The target is a protein from Alcaligenaceae that contains a barstar (barnase inhibitor) domain. Its site combines helices rich in aspartate with a loop bearing proline and phenylalanine.

Target sequence: MTRSGLSPLQKQLQRGGVLDSSAHAPDALADAAREQGLAFFSADCDRARSRSAAMRAIAKAVDFPEFFGGSFDALYDCLCDTVLDQKGGVVLWLEKLHSGDPALKDDAKRIETVCGDVADFAKENGRVFAFAISHAGRHPDPVPGEAQSWSATGGD

Starting minibinder, 76 residues: MRRRYRARTPREAYFYAVDYFYRKLERYRGSEARLAAKAAAGTLTPRERKDLARAERSLDSYEDQYYFYLRLYLAQ

Structure prediction before any mutation:
Amino acid sequence: MTRSGLSPLQKQLQRGGVLDSSAHAPDALADAAREQGLAFFSADCDRARSRSAAMRAIAKAVDFPEFFGGSFDALYDCLCDTVLDQKGGVVLWLEKLHSGDPALKDDAKRIETVCGDVADFAKENGRVFAFAISHAGRHPDPVPGEAQSWSATGGD
Amino acid sequence: MRRRYRARTPREAYFYAVDYFYRKLERYRGSEARLAAKAAAGTLTPRERKDLARAERSLDSYEDQYYFYLRLYLAQ
Repeated sequence: MTRSGLSPLQKQLQRGGVLDSSAHAPDALADAAREQGLAFFSADCDRARSRSAAMRAIAKAVDFPEFFGGSFDALYDCLCDTVLDQKGGVVLWLEKLHSGDPALKDDAKRIETVCGDVADFAKENGRVFAFAISHAGRHPDPVPGEAQSWSATGGD
Repeated sequence: MRRRYRARTPREAYFYAVDYFYRKLERYRGSEARLAAKAAAGTLTPRERKDLARAERSLDSYEDQYYFYLRLYLAQ
């Protein structure tokens, strides 16, 4: 397939930036990425309850160096390195990032901002960075009787 | 590339960390110098202002990590 014969999804990937996760299945994105010579990574964020855990999920999925520091600046830097290491660029899927959990809401926003900045970097360097975030809600509360992570005055 | 560091000893692990952060410092020193010159000339774009701020934070962080691992390496 030539560039001029690209499907709508393939054209969207070539533009880079944020993709609507409700409009695309990860398998379809992976297939489209392969057809375009782009690397595809899927990070399972469902079990991440903290910034550090979300960073580790991304680092594992993309295979960041062992001494990745886990900061947002390090995330930006390592994703940019990944873009430069891939011939055409990268498509990143973040599976079930718990943006709806108060413990992660601000961190999820910052992750999205970093990914947007990486997409701009990729474009300036003639590469693609496209990403989608499958958002999830609040994590379940801990089991009653565990250490004081839960307020006794709760009511619903 | 999916290369992983395969350190066999603590000394090798610390050496790889020192090398990694040294290379990060070299890269960011270069870009920081270029962007700072543009700042002095008054030609930074809004995007480049963001890039300069990130480079400065990254230099501070990577310098701390470089010396942290260098000290561990030298203690082996």

Every structure and binding effect here is computed, not measured. Each round makes substitutions in the working design, the best binder so far, and they carry forward only if they improve it.

Problem 1. What are phenylalanine 21 to tyrosine and lysine 50 to leucine likely to do to binding?

Solution. Likely diminish it. Tyr21 keeps its packing against target Phe67 and adds a hydrogen bond to that residue's backbone. However, Leu50 gives up the salt bridge to target Asp117, and binder Arg47 loses its bridge to target Glu124, probably outweighing the gain.

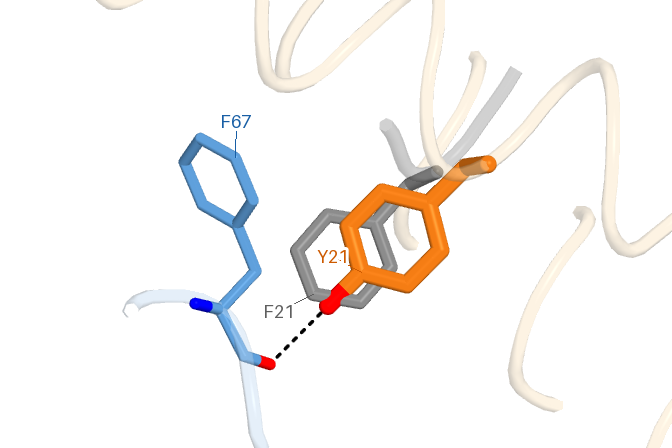
Phenylalanine 21 to tyrosine beside target Phe67, with the old side chain gray, the new orange and target residues blue. These views use one predicted model apiece and draw its polar contacts as dashes; the text follows the consensus of the predictions, so the two can differ.

Problem 2. Should methionine 1 to alanine with arginine 54 to tryptophan be considered a gain-of-binding variant?

Solution. No, it is predicted to lose binding heavily, and cannot be placed reliably. Met1 only grazes the target, whereas Arg54 bridges target Asp73 and Asp117 and rests on Tyr76, making its loss the likelier cause.

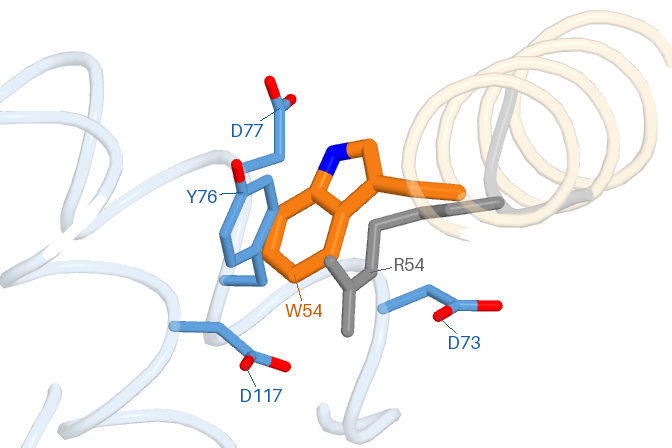
Arginine 54 to tryptophan, overlaid on the earlier pose near target Asp73, Tyr76 and Asp117.

Problem 3. Do tyrosine 20 to leucine and phenylalanine 21 to tyrosine make the association less stable?

Solution. Yes, the modelled association becomes far less stable. Leu20 still meets target Pro65 and Phe67, while Tyr21 trades packing on Phe67 for a backbone hydrogen bond. Reduced aromatic packing may be responsible, although binder Tyr69 now reaches Phe67.

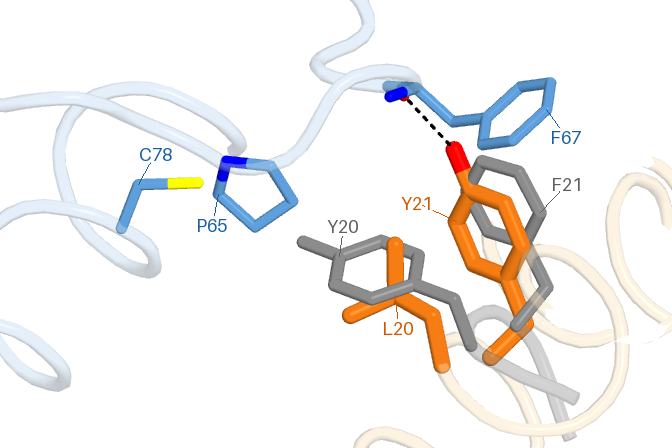
Tyrosine 20 to leucine and phenylalanine 21 to tyrosine near target Pro65 and Phe67.

Problem 4. Do arginine 27 to asparagine, tyrosine 28 to asparagine and serine 58 to arginine make a better or a worse binder?

Solution. A far worse binder, by prediction. The short asparagines forfeit salt bridges to target Asp77 and Asp81 and a hydrogen bond to Asp77. The pose shifts, and a new bridge from Arg58 to Asp77 apparently cannot compensate.

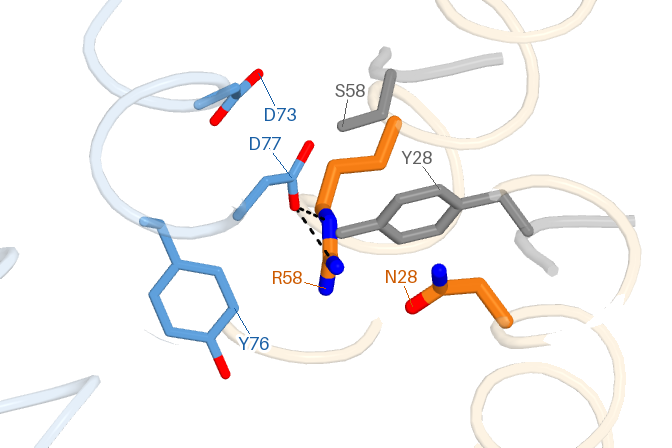
Serine 58 to arginine and tyrosine 28 to asparagine near target Asp73, Tyr76 and Asp77.

Problem 5. How do tyrosine 5 to phenylalanine, tyrosine 20 to alanine and tyrosine 62 to leucine alter recognition of the target?

Solution. Predicted recognition worsens greatly, leaving no dependable pose. Alanine has no ring to cover target Pro65 and Phe67, and leucine cannot make Tyr62's hydrogen bond to target Asp77. Either could matter, as could altering Tyr5, another partner of Phe67.

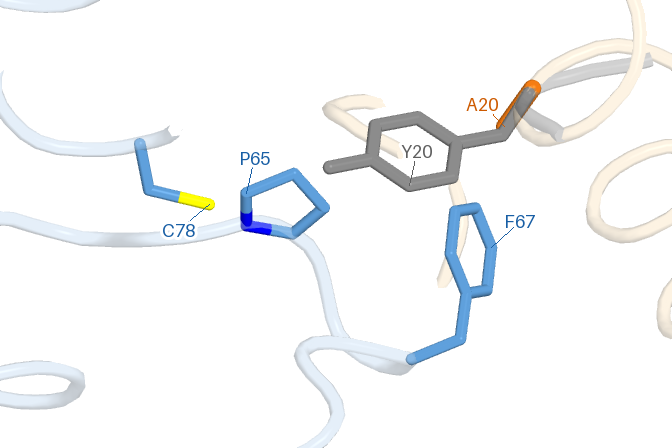
Tyrosine 20 to alanine, overlaid near target Pro65 and Phe67.

Problem 6. What are tyrosine 28 to glutamine, arginine 57 to methionine and tyrosine 62 to leucine likely to do to binding?

Solution. Likely diminish it sharply, and the pose is uncertain. Both tyrosines that hydrogen-bond to target Asp77 disappear along with a salt bridge to target Asp73, plausibly leaving those carboxylates short of partners.

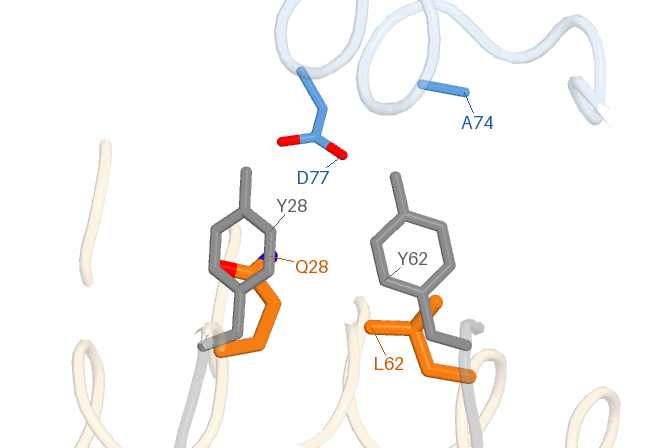
Tyrosine 62 to leucine and tyrosine 28 to glutamine, overlaid near target Ala74 and Asp77.

Problem 7. Is arginine 2 to alanine with arginine 47 to glutamate a gain-of-binding variant?

Solution. No, it is expected to lose binding. Position 2 only brushes the target either way. Arg47 pairs with target Glu124, whereas Glu47 puts negative charge near target Asp117 and Asp120, which probably repel it.

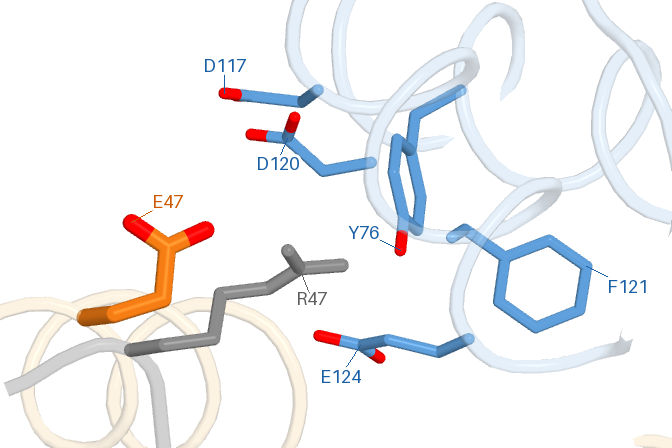
Arginine 47 to glutamate near target Asp117, Asp120 and Glu124.

Problem 8. Do tyrosine 20 to glutamate, tyrosine 62 to leucine and glutamate 63 to arginine destabilise the association?

Solution. Yes, predicted stability falls steeply. In a different pose, Glu20 leaves target Pro65 and Phe67 to hydrogen-bond with Tyr76, Leu62 loses target Asp77, and binder position 63 remains unengaged. Losing both rings may explain the fall.

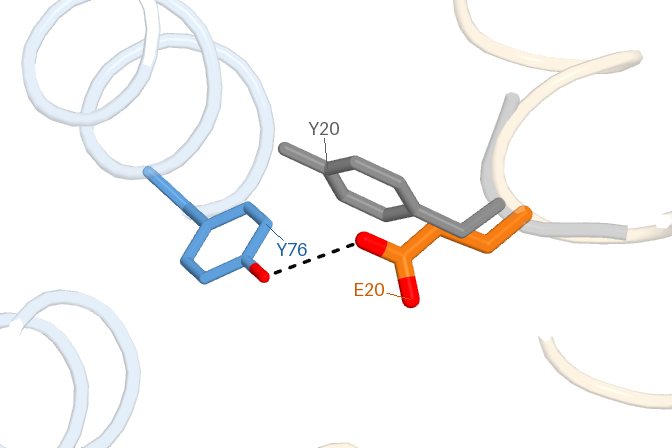
Tyrosine 20 to glutamate beside target Tyr76, with the old binder superimposed on the new pose.

Problem 9. Could you assess whether arginine 2 to alanine, phenylalanine 21 to glutamine and lysine 50 to arginine make a better or a worse binder?

Solution. A worse binder, as modelled. Arg50 preserves the bridge to target Asp117, but Gln21 scarcely reaches target Phe67, a likely cost of replacing a ring with an amide. Ala2 loses a faint contact, and binder Arg47 stops packing against target Asp120.

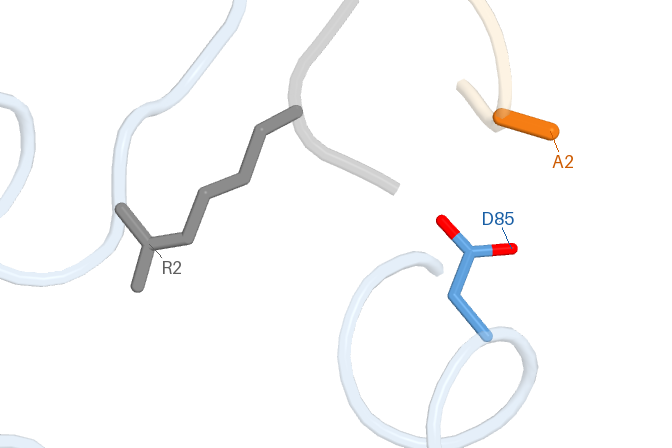
Arginine 2 to alanine near target Asp85, with the old binder superimposed.

Problem 10. How do alanine 17 to glutamate, arginine 27 to phenylalanine and tyrosine 62 to asparagine alter recognition?

Solution. Predicted recognition is about as good, so the starting sequence remains the working design. The pose differs: Glu17 leaves target Phe67, Phe27 exchanges salt bridges for packing on target Phe67 and Phe68, and Asn62 hydrogen-bonds to target Asp81 instead of Asp77. Gains and losses seem to cancel.

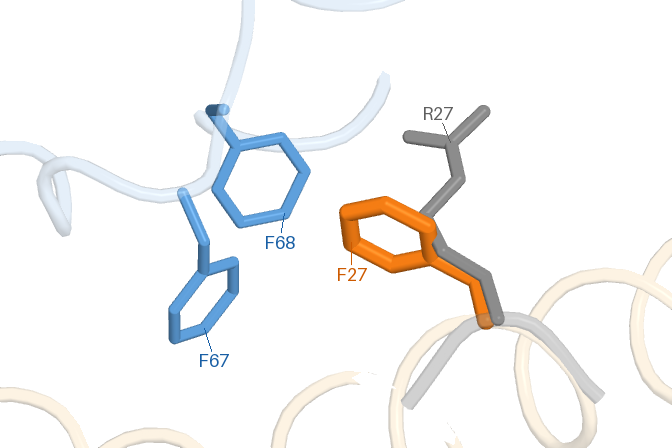
Arginine 27 to phenylalanine near target Phe67 and Phe68, with the old binder superimposed.

Problem 11. What are arginine 2 to phenylalanine and tyrosine 20 to phenylalanine likely to do to binding?

Solution. Likely enhance it, and both enter the working design. Where Arg2 merely skims target Asp63, Phe2 lies against target Pro65 and Asp81. Phe20 keeps target Phe67, which binder Tyr69 also reaches. Fuller burial of the loop plausibly helps, though neither substitution is tested alone.

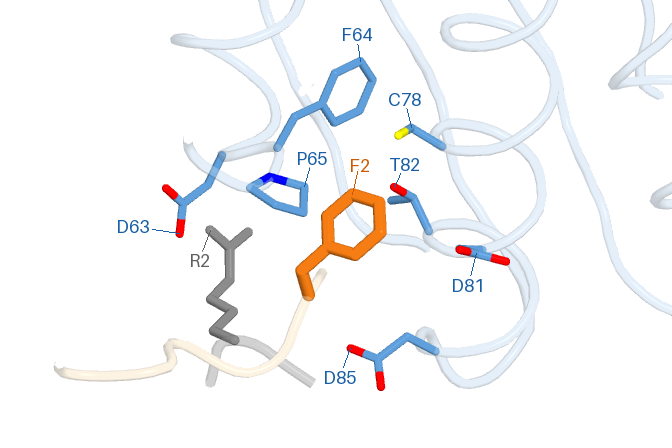
Arginine 2 to phenylalanine near target Asp63, Pro65 and Asp81, with the old binder superimposed.

Problem 12. Do arginine 8 to lysine, valine 18 to isoleucine and serine 58 to isoleucine give a gain-of-binding variant?

Solution. Yes, it gains predicted binding, and all three carry forward. Ile58 packs against target Asp73, which the smaller serine hardly reaches. Positions 8 and 18 make no lasting target contact before or after, but may contribute indirectly.

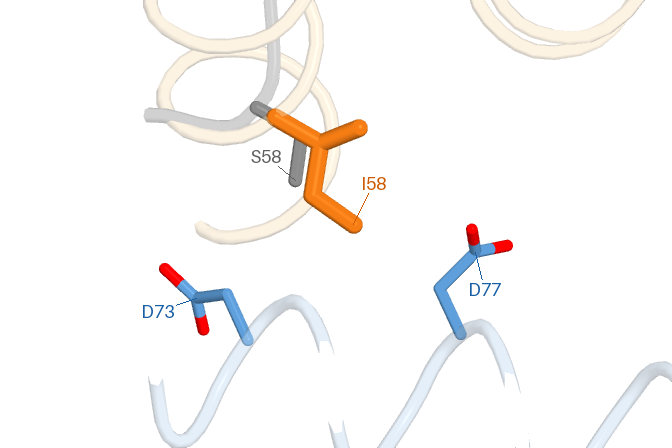
Serine 58 to isoleucine near target Asp73 and Asp77.

Problem 13. Do lysine 24 to glutamine and arginine 57 to histidine make the association less stable?

Solution. Yes, far less stable in the model. Neutral Gln24 loses the bridges to target Asp77 and Asp81, His57 replaces the bridge to target Asp73 with a hydrogen bond, and binder Arg27 loses its bridge to Asp81. New contacts from binder Tyr5 and Phe20 apparently cannot replace that charge pairing.

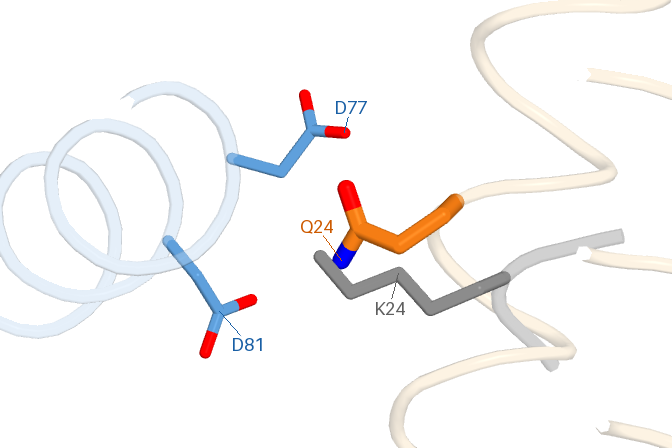
Lysine 24 to glutamine near target Asp77 and Asp81.

Problem 14. Do arginine 27 to tryptophan, aspartate 51 to arginine and tyrosine 62 to histidine make a better or a worse binder?

Solution. A much worse binder is predicted. Trp27 trades the bridge to target Asp81 for packing on Leu84 and Phe121, and Arg51 gains a bridge to target Glu124. His62 still hydrogen-bonds to target Asp77, but it and binder Lys24 no longer pack there, and binder Tyr69 leaves target Phe67. These losses seem to dominate.

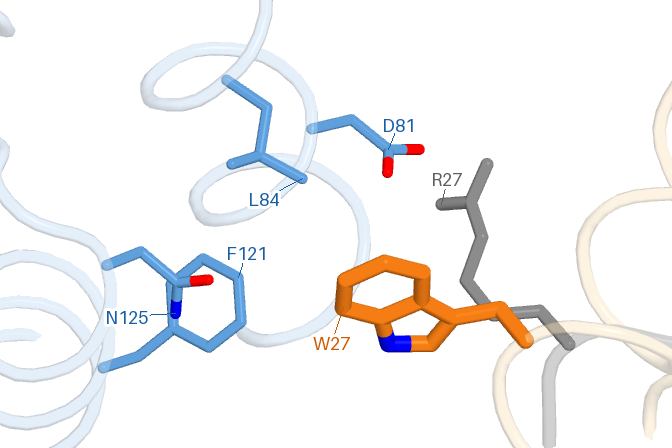
Arginine 27 to tryptophan near target Asp81, Leu84 and Phe121.

Problem 15. How do methionine 1 to valine and lysine 24 to asparagine alter recognition?

Solution. Computed recognition worsens greatly. Val1 loses only a glancing contact, but Asn24 cannot bridge target Asp77 and Asp81, and binder Arg27 again loses its bridge. Despite extra packing elsewhere, the result echoes round 13, suggesting that Lys24's charge and reach matter.

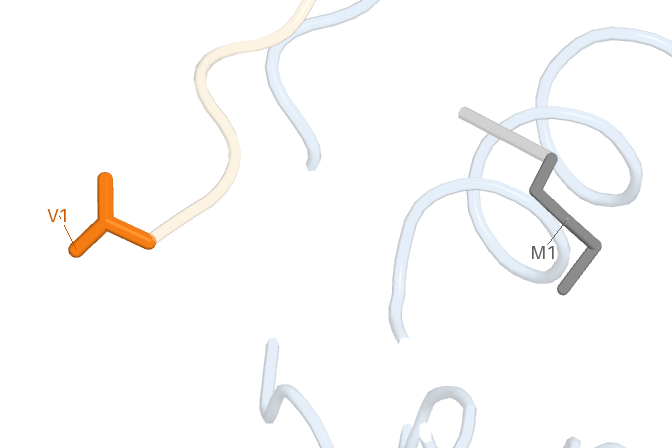
Methionine 1 to valine, with the old binder superimposed and no target residue close enough to draw.

Problem 16. What are phenylalanine 2 to valine, arginine 4 to glutamine and tyrosine 62 to glutamate likely to do to binding?

Solution. Likely diminish it severely, with no trustworthy pose. Arg4 has no stable contact to lose. Valine, however, removes the ring lying on target Phe64 and Pro65, and Glu62 would probably be repelled by target Asp77.

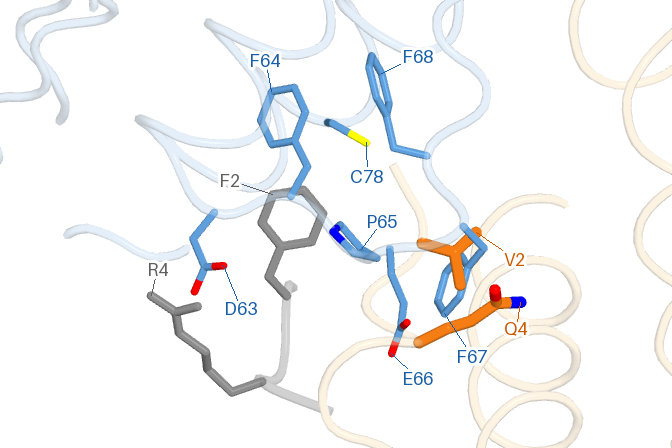
Phenylalanine 2 to valine and arginine 4 to glutamine, overlaid near target Phe64, Pro65 and Phe67.

Problem 17. Do methionine 1 to asparagine, isoleucine 58 to arginine and tyrosine 62 to lysine give a gain-of-binding variant?

Solution. No, predicted binding drops sharply, and the placement is unresolved. Met1 is peripheral, but Ile58 and Tyr62 fit against target Asp73 and Asp77 respectively. Even beside acids, added positive charge seems no substitute for that fit.

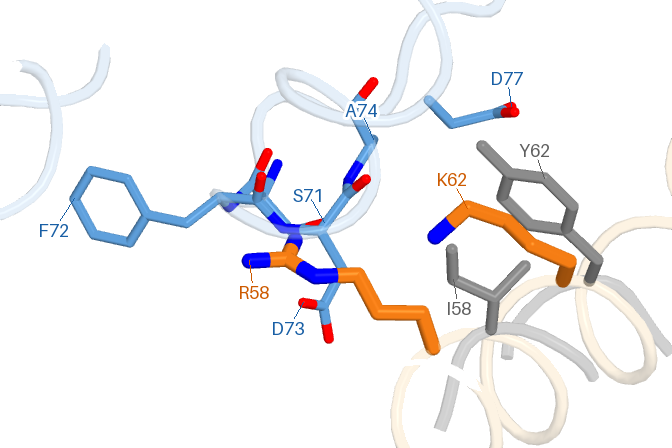
Isoleucine 58 to arginine and tyrosine 62 to lysine, overlaid near target Asp73 and Asp77.

Problem 18. Do phenylalanine 2 to leucine, lysine 24 to serine and tyrosine 69 to proline destabilise the association?

Solution. Yes, it is expected to be far less stable, and no convincing pose emerges. Serine cannot supply Lys24's salt bridges, and two rings covering target Phe64, Pro65 and Phe67 are gone. Proline may also distort the binder's second helix.

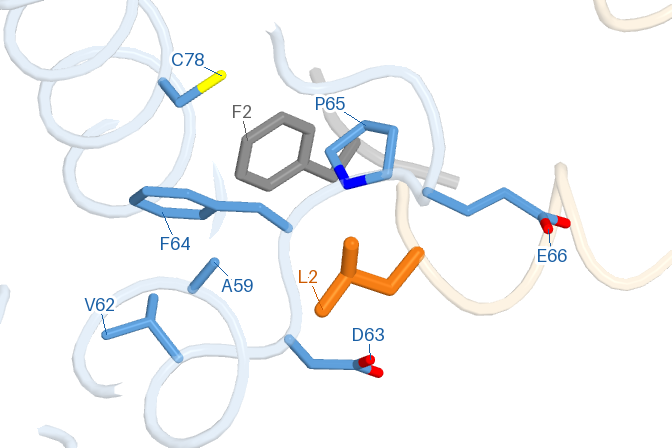
Phenylalanine 2 to leucine, overlaid near target Phe64 and Pro65.

Problem 19. Do arginine 4 to proline, phenylalanine 21 to methionine and arginine 47 to methionine make a better or a worse binder?

Solution. A far worse binder, by prediction. Position 4 stays unengaged and Met21 still meets target Phe67, but Met47 loses the bridge to target Glu124 and most contact with Asp120. Binder Arg54 gains packing on target Asp117. These changes only partly explain so large a drop.

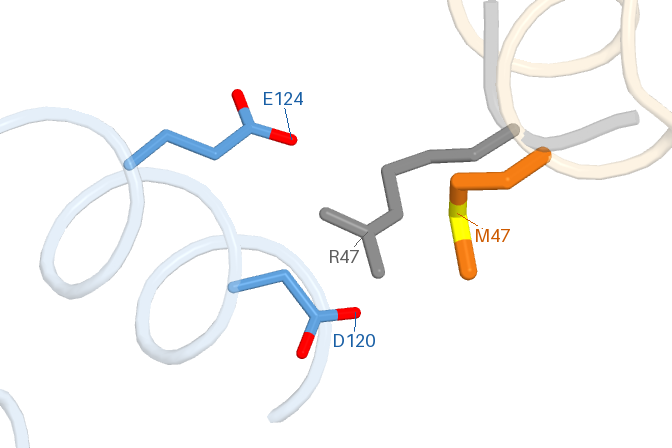
Arginine 47 to methionine near target Asp120 and Glu124.

The best design comes from round 12 and carries Phe2, Lys8, Ile18, Phe20 and Ile58. It has a confidently modelled interface and is predicted to bind far better than the start.

Final sequence: MFRRYRAKTPREAYFYAIDFFYRKLERYRGSEARLAAKAAAGTLTPRERKDLARAERILDSYEDQYYFYLRLYLAQ

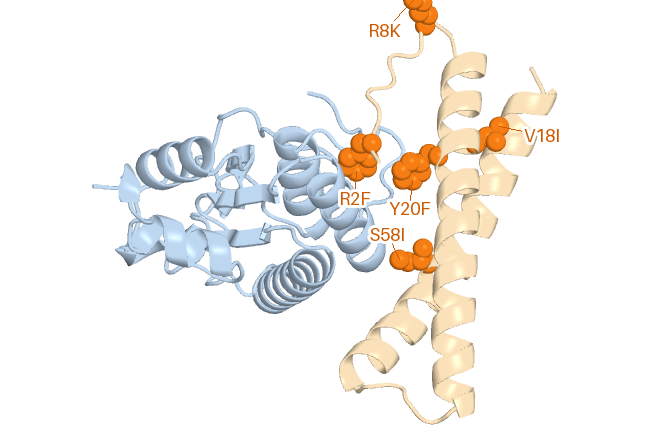
The final complex, with the target pale blue, the binder pale orange and the substituted side chains as orange spheres.

The predictions favour a binder that covers the target's Phe64, Pro65 and Phe67 with aromatic rings, here Phe2, Phe20, Phe21 and Tyr69. They also favour long, positive side chains facing the target's acids: Lys24 for Asp77 and Asp81, Arg27 for Asp81, Arg47 for Glu124, and Lys50, Arg54 and Arg57 around Asp117 and Asp73. Among these, binder Tyr28 and Tyr62 offer target Asp77 both packing and hydrogen bonds, while Ile58 fits against target Asp73.

Because the substitutions come in groups, individual roles remain inferences. Still, the predictions argue against neutralising binder Lys24 or Arg54, placing acids beside the target's carboxylates, stripping away the rings that cover its loop, or replacing Tyr62, whose loss is tolerated only once, in a different pose.